# Side-chain edits in a minibinder against a metal/formaldehyde-sensitive transcriptional repressor

A methionine on a helix near the C-terminus marked our site on the target, a metal/formaldehyde-sensitive transcriptional repressor. Its flexible, oily side chain lay among leucines, with charged residues nearby.

The target sequence: MAHTIHNQKKLLARVRRIRGQAEGLERSLEGQRDCLDILQQITSMRGAISGLMAEVIDGHVQEHIANIKDERERTKGANELMDILRSYLK

The starting design, an 89-residue minibinder: SQAEDQAKIFIQALIKLAKVFSQNPEDSEEARRKLAKNILELLEDNLDDDMIKAFSAEPEEDKKALKDFLREYVDDPKVEEVIKKLESQ

In silico complex, binder last:
């Protein structure tokens, strides 16, 4: 379950915006909108997904690193994040 | 692009780690040195134009926080080499 209400609210708001963008893209495809309009909508959705990813990482730092009192647990959380970052970079 | 977005997320995560460990006096010096060394190695291993651009786009306060953390806790001349490359934009 979410550890803070504020973090959950932020994440859900971002997800709902992405869902709305996907619904808008569906309508644009159904309406046979111009290719450039479709590409712009896709580009906007990529940005929104990147913003969601950044916010999830933010929450991980707060919940599993910054707010952890025990040094060994905090260091473990930092190492886990470092491993994730190393794994997903090009 | 995807590479630019990834670099931005990467830089922001490293800045947050540096800030958290700089601001918590309960952390041992050994823990800070270990993290700082790992951050430097990740930066060195992944340094490219997208990473440099992502770093330059961050607020000066945040850039300073990361640079200060590395300078304080890494005893290796590579720190200045990596920082110089990050600021080459």
């Amino acid at each position: 379950m979410a550890h803070t209400i504020h973090n959950q609210k932020k994440l859900l708001a971002r997800v709902r915006r992405i869902r709305g963008q996907a619904e808008g893209l569906e309508r644009s495809l159904e309406g046979q909108r111009d290719c450039l309009d479709i590409l712009q909508q896709i580009t906007s959705m990529r940005g929104a997904i990147s913003g969601l990813m950044a916010e999830v990482i933010d929450g991980h730092v707060q919940e599993h690193i910054a707010n952890i009192k025990d040094e060994r647990e905090r260091t473990k959380g930092a190492n886990e994040l470092m491993d994730i970052l190393r794994s997903y970079l090009k | 692009s995807q590479a630019e977005d990834q670099a931005k997320i990467f830089i922001q995560a490293l800045i947050k780690l540096a800030k958290v460990f700089s601001q918590n006096p309960e952390d041992s010096e050994e823990a800070r040195r270990k993290l700082a060394k790992n951050i430097l190695e990740l930066l060195e291993d992944n340094l490219d134009d997208d990473m440099i651009k992502a770093f330059s786009a961050e607020p000066e306060e945040d850039k300073k926080a990361l640079k200060d953390f590395l300078r304080e806790y890494v005893d290796d001349p590579k720190v200045e080499e990596v920082i110089k490359k990050l600021e080459s934009q």

That methionine, target M82, met L14 and L17 from the binder's first helix and I39 and L42 from its second. Binding was never measured, and every structure and outcome here came from a structure prediction model. At each step a script edited the best design so far, the incumbent, and the variant was compared with it.

Step 1. L35E changed a second-helix leucine that only grazed target A78 and M82. Predicted binding was essentially unchanged, and the start remained the incumbent. The glutamate brushed the same residues along with target T75 and N79, while binder N38 settled against M82. Position 35 was probably peripheral enough to tolerate a charge.

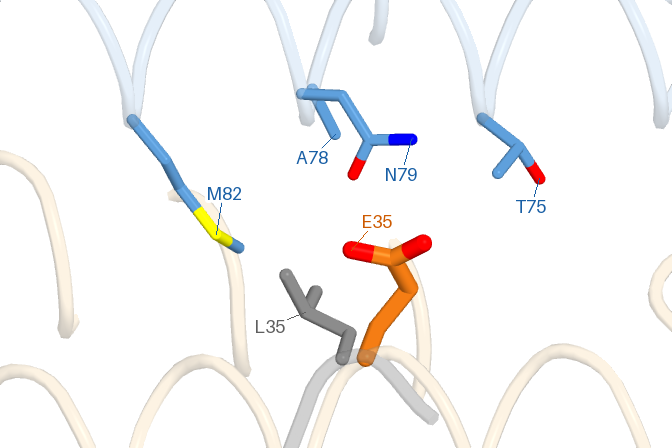
L35E is shown near target T75, A78, N79 and M82, with the old side chain gray, the new one orange and target residues blue. Each close-up shows one of several predicted models, with close polar atoms joined by dashes; the text goes by what most predictions agree on, which may be fewer bonds.

Step 2. L17W/D27Y replaced a first-helix leucine lying against target A78, L81 and M82, and a loop aspartate that paired with target R74 close to the like-charged E71. The variant scored far below the incumbent. It could not be placed reliably on the target. Tryptophan may have been too bulky for the leucine's space, but the edits were not tested separately.

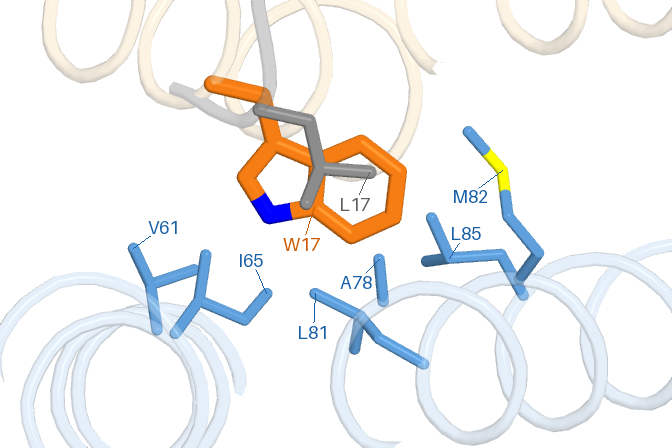
L17W is shown with target V61, I65, A78, L81, M82 and L85.

Step 3. K16I exchanged a first-helix lysine that rested on target D58 and V61 and formed a salt bridge with D58. Computed binding went down sharply. No dependable pose emerged, though a branched hydrocarbon would plausibly leave the target's carboxylate without a partner.

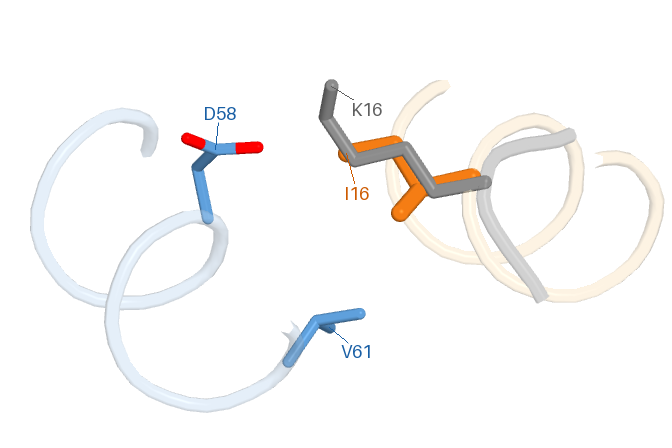
K16I is shown beside target D58 and V61.

Step 4. F21H/L42I altered a first-helix phenylalanine touching target R74 and A78, and a second-helix leucine touching target M82 and R86. The pair was predicted to be harmful. The modelled complex was too uncertain to interpret. Either the smaller, more polar ring or the differently branched chain might have weakened the packing.

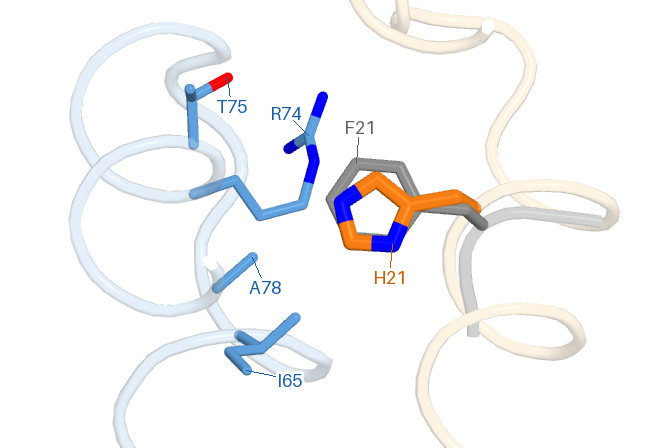
F21H is shown with target I65, R74, T75 and A78.

Step 5. F21Y added a hydroxyl to that same ring beside target R74 and A78. Predicted binding was improved, and this variant became the incumbent. The tyrosine kept the same partners, so the contacts did not explain the gain. A large ring with a polar tip may have suited a spot bordered by arginine.

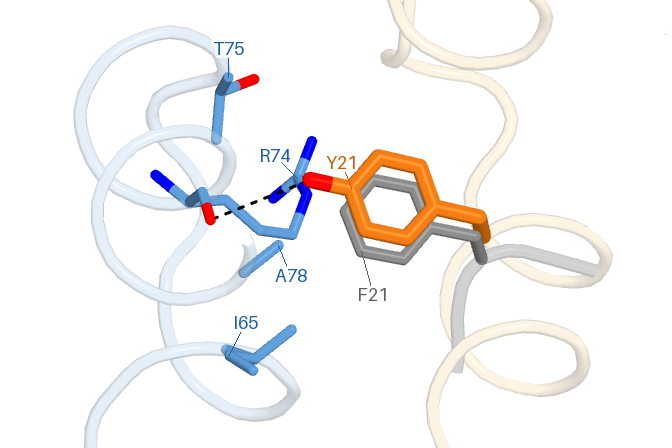
F21Y is shown with target I65, R74, T75 and A78.

Step 6. F10L/L42D changed a first-helix phenylalanine lying on target L85 and L89, together with the leucine on target M82 and R86. The variant scored below the incumbent. Both new residues kept those neighbours, D42 gained a salt bridge to R86, and binder Y21 hydrogen-bonded to the backbone of target T75. Placing a charge against methionine may have cost more than these bonds returned, although neither edit was isolated.

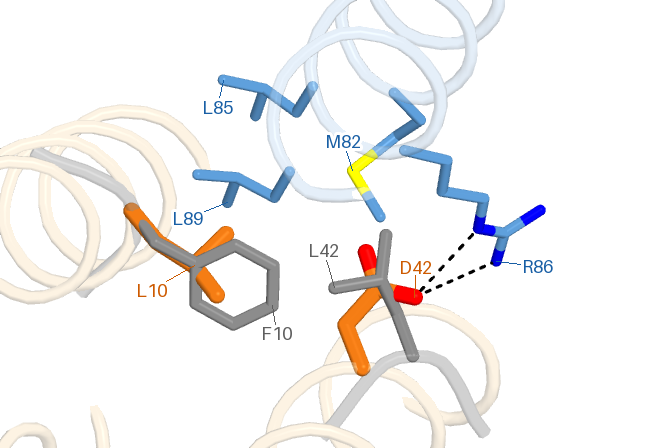
F10L/L42D is shown with target M82, L85, R86 and L89.

Step 7. Q2I/I39L edited a glutamine near the binder's N-terminus that skimmed target R46, and a second-helix isoleucine resting on target M82. Together they were predicted to be harmless, but were not kept. I2 and L39 touched those partners only lightly, and binder V20 lost its contact with target I65. Binder N38 moved against M82, perhaps compensating.

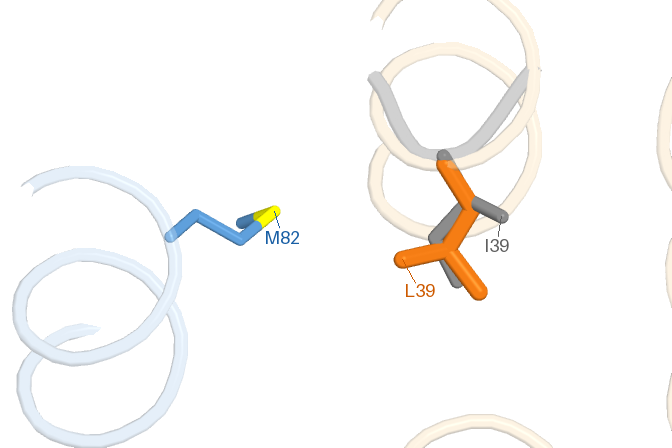
I39L is shown beside target M82.

Step 8. K16A shortened the lysine that met target D58 and V61. This edit was expected to hurt. Alanine still reached V61 but lost D58, and new hydrogen bonds from binder Y21 to target T75 apparently did not make up for it.

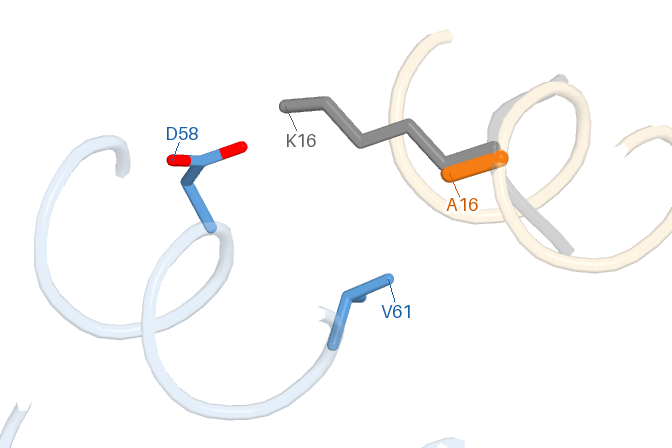
K16A is shown beside target D58 and V61.

Step 9. A3S/V20A changed two first-helix residues, an alanine with no lasting target contact and a valine against target I65 and A66. Predicted binding was about the same, so the incumbent stayed. A20 retained A66, while binder Y21 took up I65 and binder N24 leaned on target R74. Neighbours seemed able to cover for the smaller side chain.

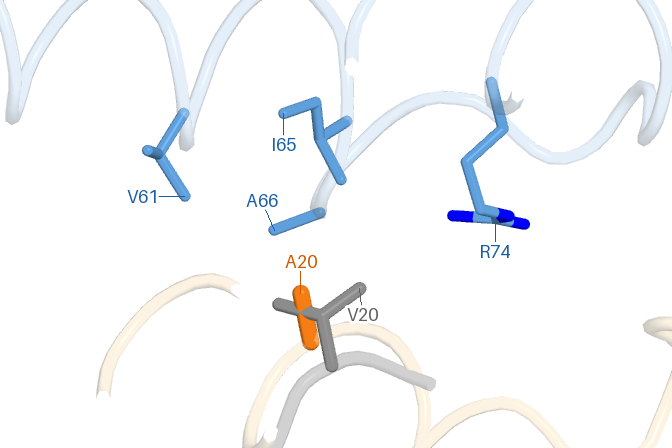
V20A is shown with target V61, I65, A66 and R74.

Step 10. K16Q put a neutral amide in place of the lysine beside target D58 and V61. Computed binding went down. Glutamine hydrogen-bonded to D58 and kept V61, yet it joined isoleucine and alanine in falling short of lysine. Length combined with positive charge was probably what suited this acidic spot.

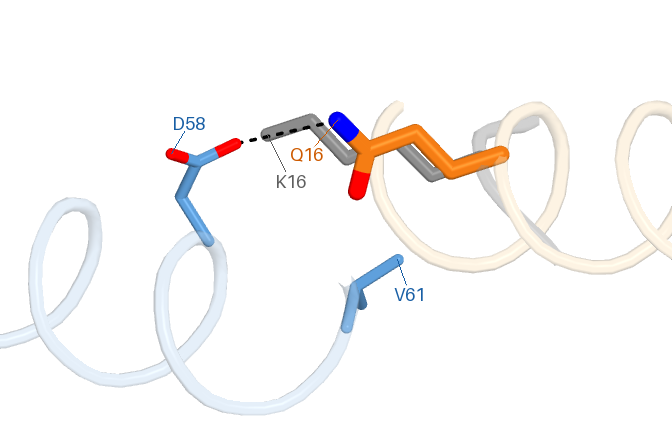
K16Q is shown beside target D58 and V61.

Step 11. Q2S shortened the glutamine that made only glancing contact with target R46. The variant scored level with the incumbent and was set aside. Serine sat more closely against R46, while binder V20 lost target I65. As in step 7, the side chain at position 2 appeared to matter little.

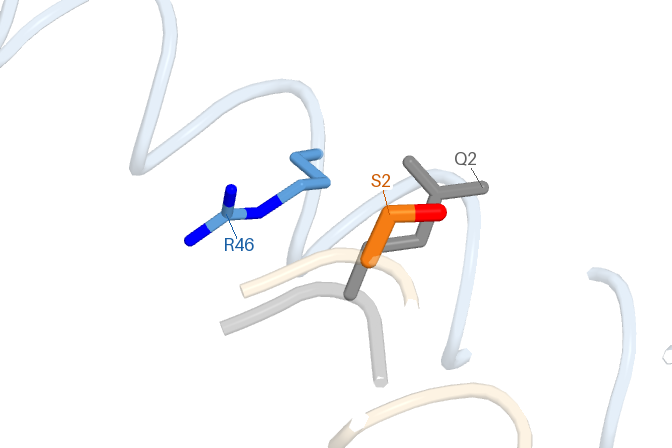
Q2S is shown beside target R46.

Step 12. E26Q/D27A neutralized two acids in the binder's loop: E26 brushed target K69, E71 and R74, and D27 formed a salt bridge with R74. Predicted binding was greatly improved, and both edits were carried forward. Q26 kept the same faint contacts, and A27 just grazed E71 and R74. Elsewhere, binder I9 gained target L89 and binder L14 gained target L85, while the K16 salt bridge disappeared. Relief of repulsion from E71 may have outweighed the lost bridges, though the credit belonged to the pair.

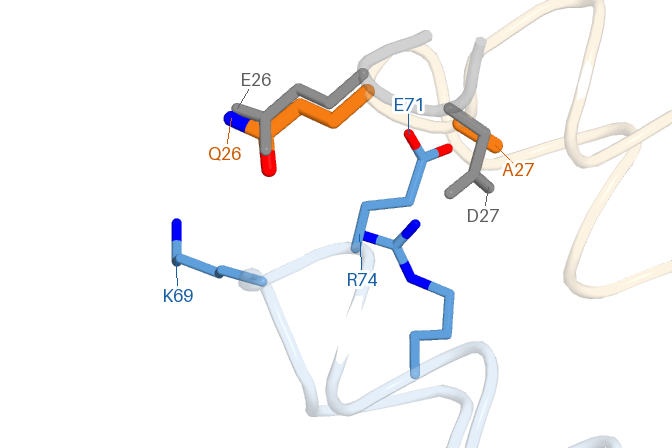
E26Q/D27A is shown with target K69, E71 and R74.

Step 13. N38I replaced a second-helix asparagine lying at the fringe of target M82 and R86. It was predicted to be harmful. Isoleucine and binder L35 both pressed against M82, but the first helix lost packing, with L14, K16 and V20 parting from target L85, V61 and I65 respectively. Tightening one helix may have loosened the other.

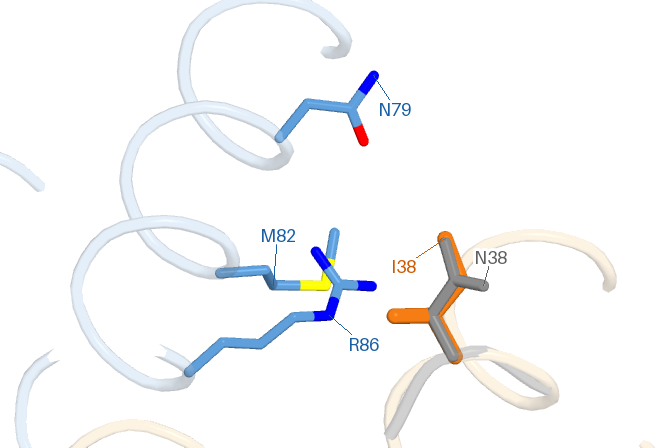
N38I is shown with target N79, M82 and R86.

Step 14. S28Y changed a loop serine that held target E71 through both backbone and side-chain hydrogen bonds. Predicted binding was reduced. Tyrosine kept the backbone bond and lay against E71, but the side-chain bond was gone. Binder L14 also left target L85, although the K16 salt bridge returned. Serine's short reach probably placed its hydroxyl where the glutamate could use it.

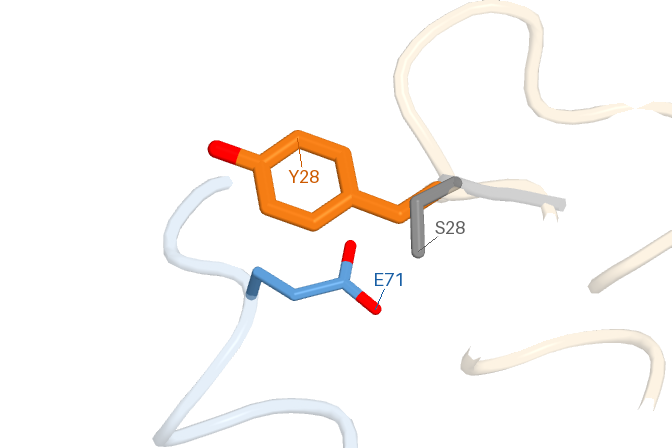
S28Y is shown beside target E71.

Step 15. N24R lengthened a loop residue that scarcely reached target I68 and R74. The result scored below the incumbent. Arginine lay against target A66 and hydrogen-bonded to its backbone, while binder L35 gained target M82 and binder L14 lost target L85. These contacts offered no clear explanation for the decline.

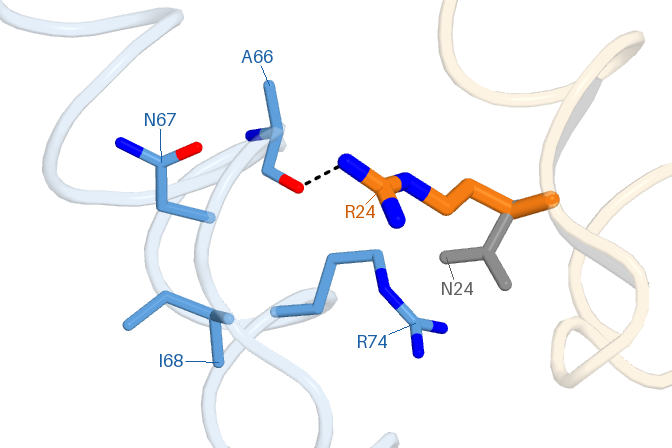
N24R is shown with target A66, N67, I68 and R74.

Step 16. I9F enlarged a first-helix isoleucine that touched target S50, M53 and L89. Computed binding went down. The ring spread across target M53, I57, L85 and Y88, and salt bridges formed to target R46 and D58. However, binder D5, Q6 and V20 lost their packing against target S50, L89 and I65 respectively, suggesting that the extra bulk shifted the helix.

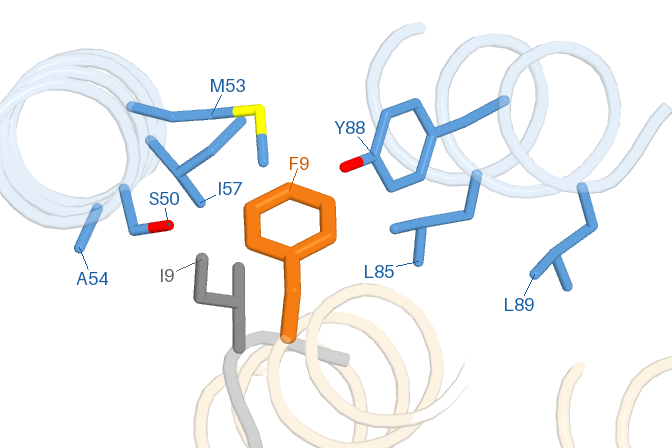
I9F is shown with target S50, M53, I57, L85, Y88 and L89.

Step 17. F10A removed a first-helix ring that now rested on target L85. Computed binding went up, and the variant became the incumbent. Alanine met target L89, binder Q6 and I9 both settled against target Y88, and Q6 hydrogen-bonded to its backbone. Those two gave up L89 in exchange. The smaller side chain may have let this end of the helix seat more comfortably.

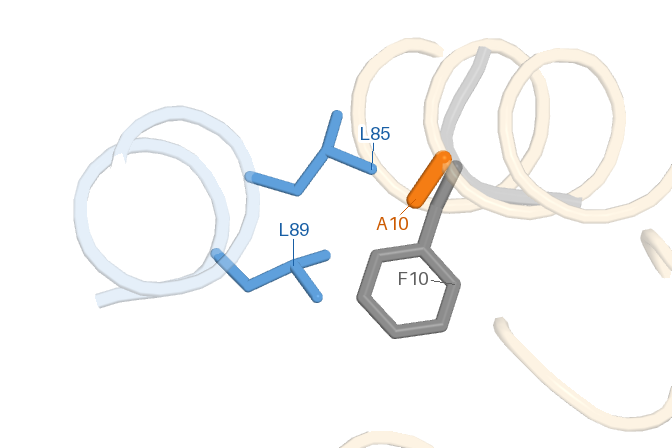
F10A is shown beside target L85 and L89.

Step 18. Q26E/N38S changed the loop glutamine that skimmed target K69, E71 and R74, and the asparagine that by now lay on target M82 and hydrogen-bonded to R86. Predicted binding was essentially unchanged, and the incumbent stayed. E26 grazed E71 and R74, while S38 kept a hydrogen bond to R86. This hinted that a small polar residue sufficed at position 38 and that D27A had mattered more in step 12, though the two edits here could have offset each other.

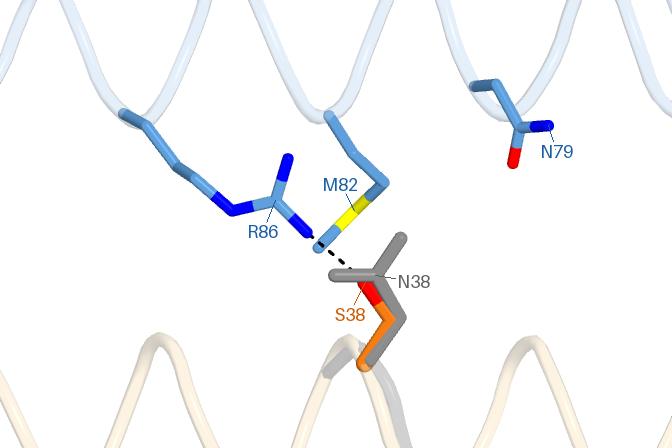
N38S is shown with target N79, M82 and R86.

The best design overall came from step 17. It carried F10A/F21Y/E26Q/D27A and scored far above the start, with a confidently predicted interface.

Its sequence: SQAEDQAKIAIQALIKLAKVYSQNPQASEEARRKLAKNILELLEDNLDDDMIKAFSAEPEEDKKALKDFLREYVDDPKVEEVIKKLESQ

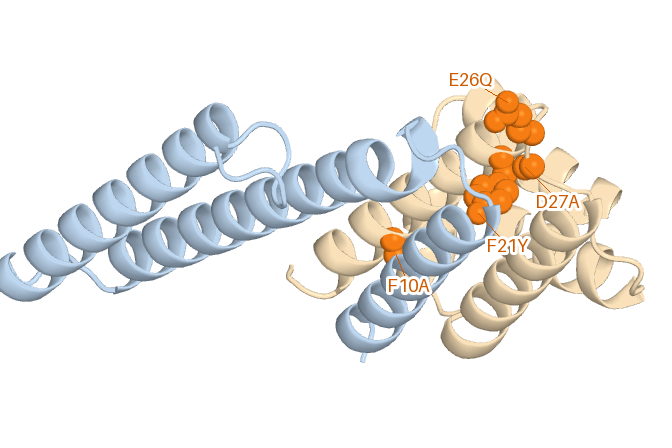
The whole final complex is shown with the target pale blue, the binder pale orange and the side chains that differ from the start as orange spheres.

So what did this target want from a binder? The predictions favored an aliphatic face over target M82, L85 and L89, supplied by binder A13, L14, L17, L35, I39 and L42. Along the first helix they preferred isoleucine to phenylalanine at position 9, alanine to phenylalanine at 10, and tyrosine at 21 against target R74 and A78. Around that core they favored lysine at 16 facing target D58, serine at 28 bonded to target E71, a small polar residue at 38 near target R86, and a less acidic loop at 26 and 27.

They argued against uncharged replacements at 16, arginine at 24, an aromatic ring at 28 and isoleucine at 38. Tryptophan at 17 and aspartate at 42 were also suspect, though each was seen only in a paired edit. An added contact or salt bridge often came with a loss elsewhere, so the predictions seemed to reward the fit of the whole interface over any single bond.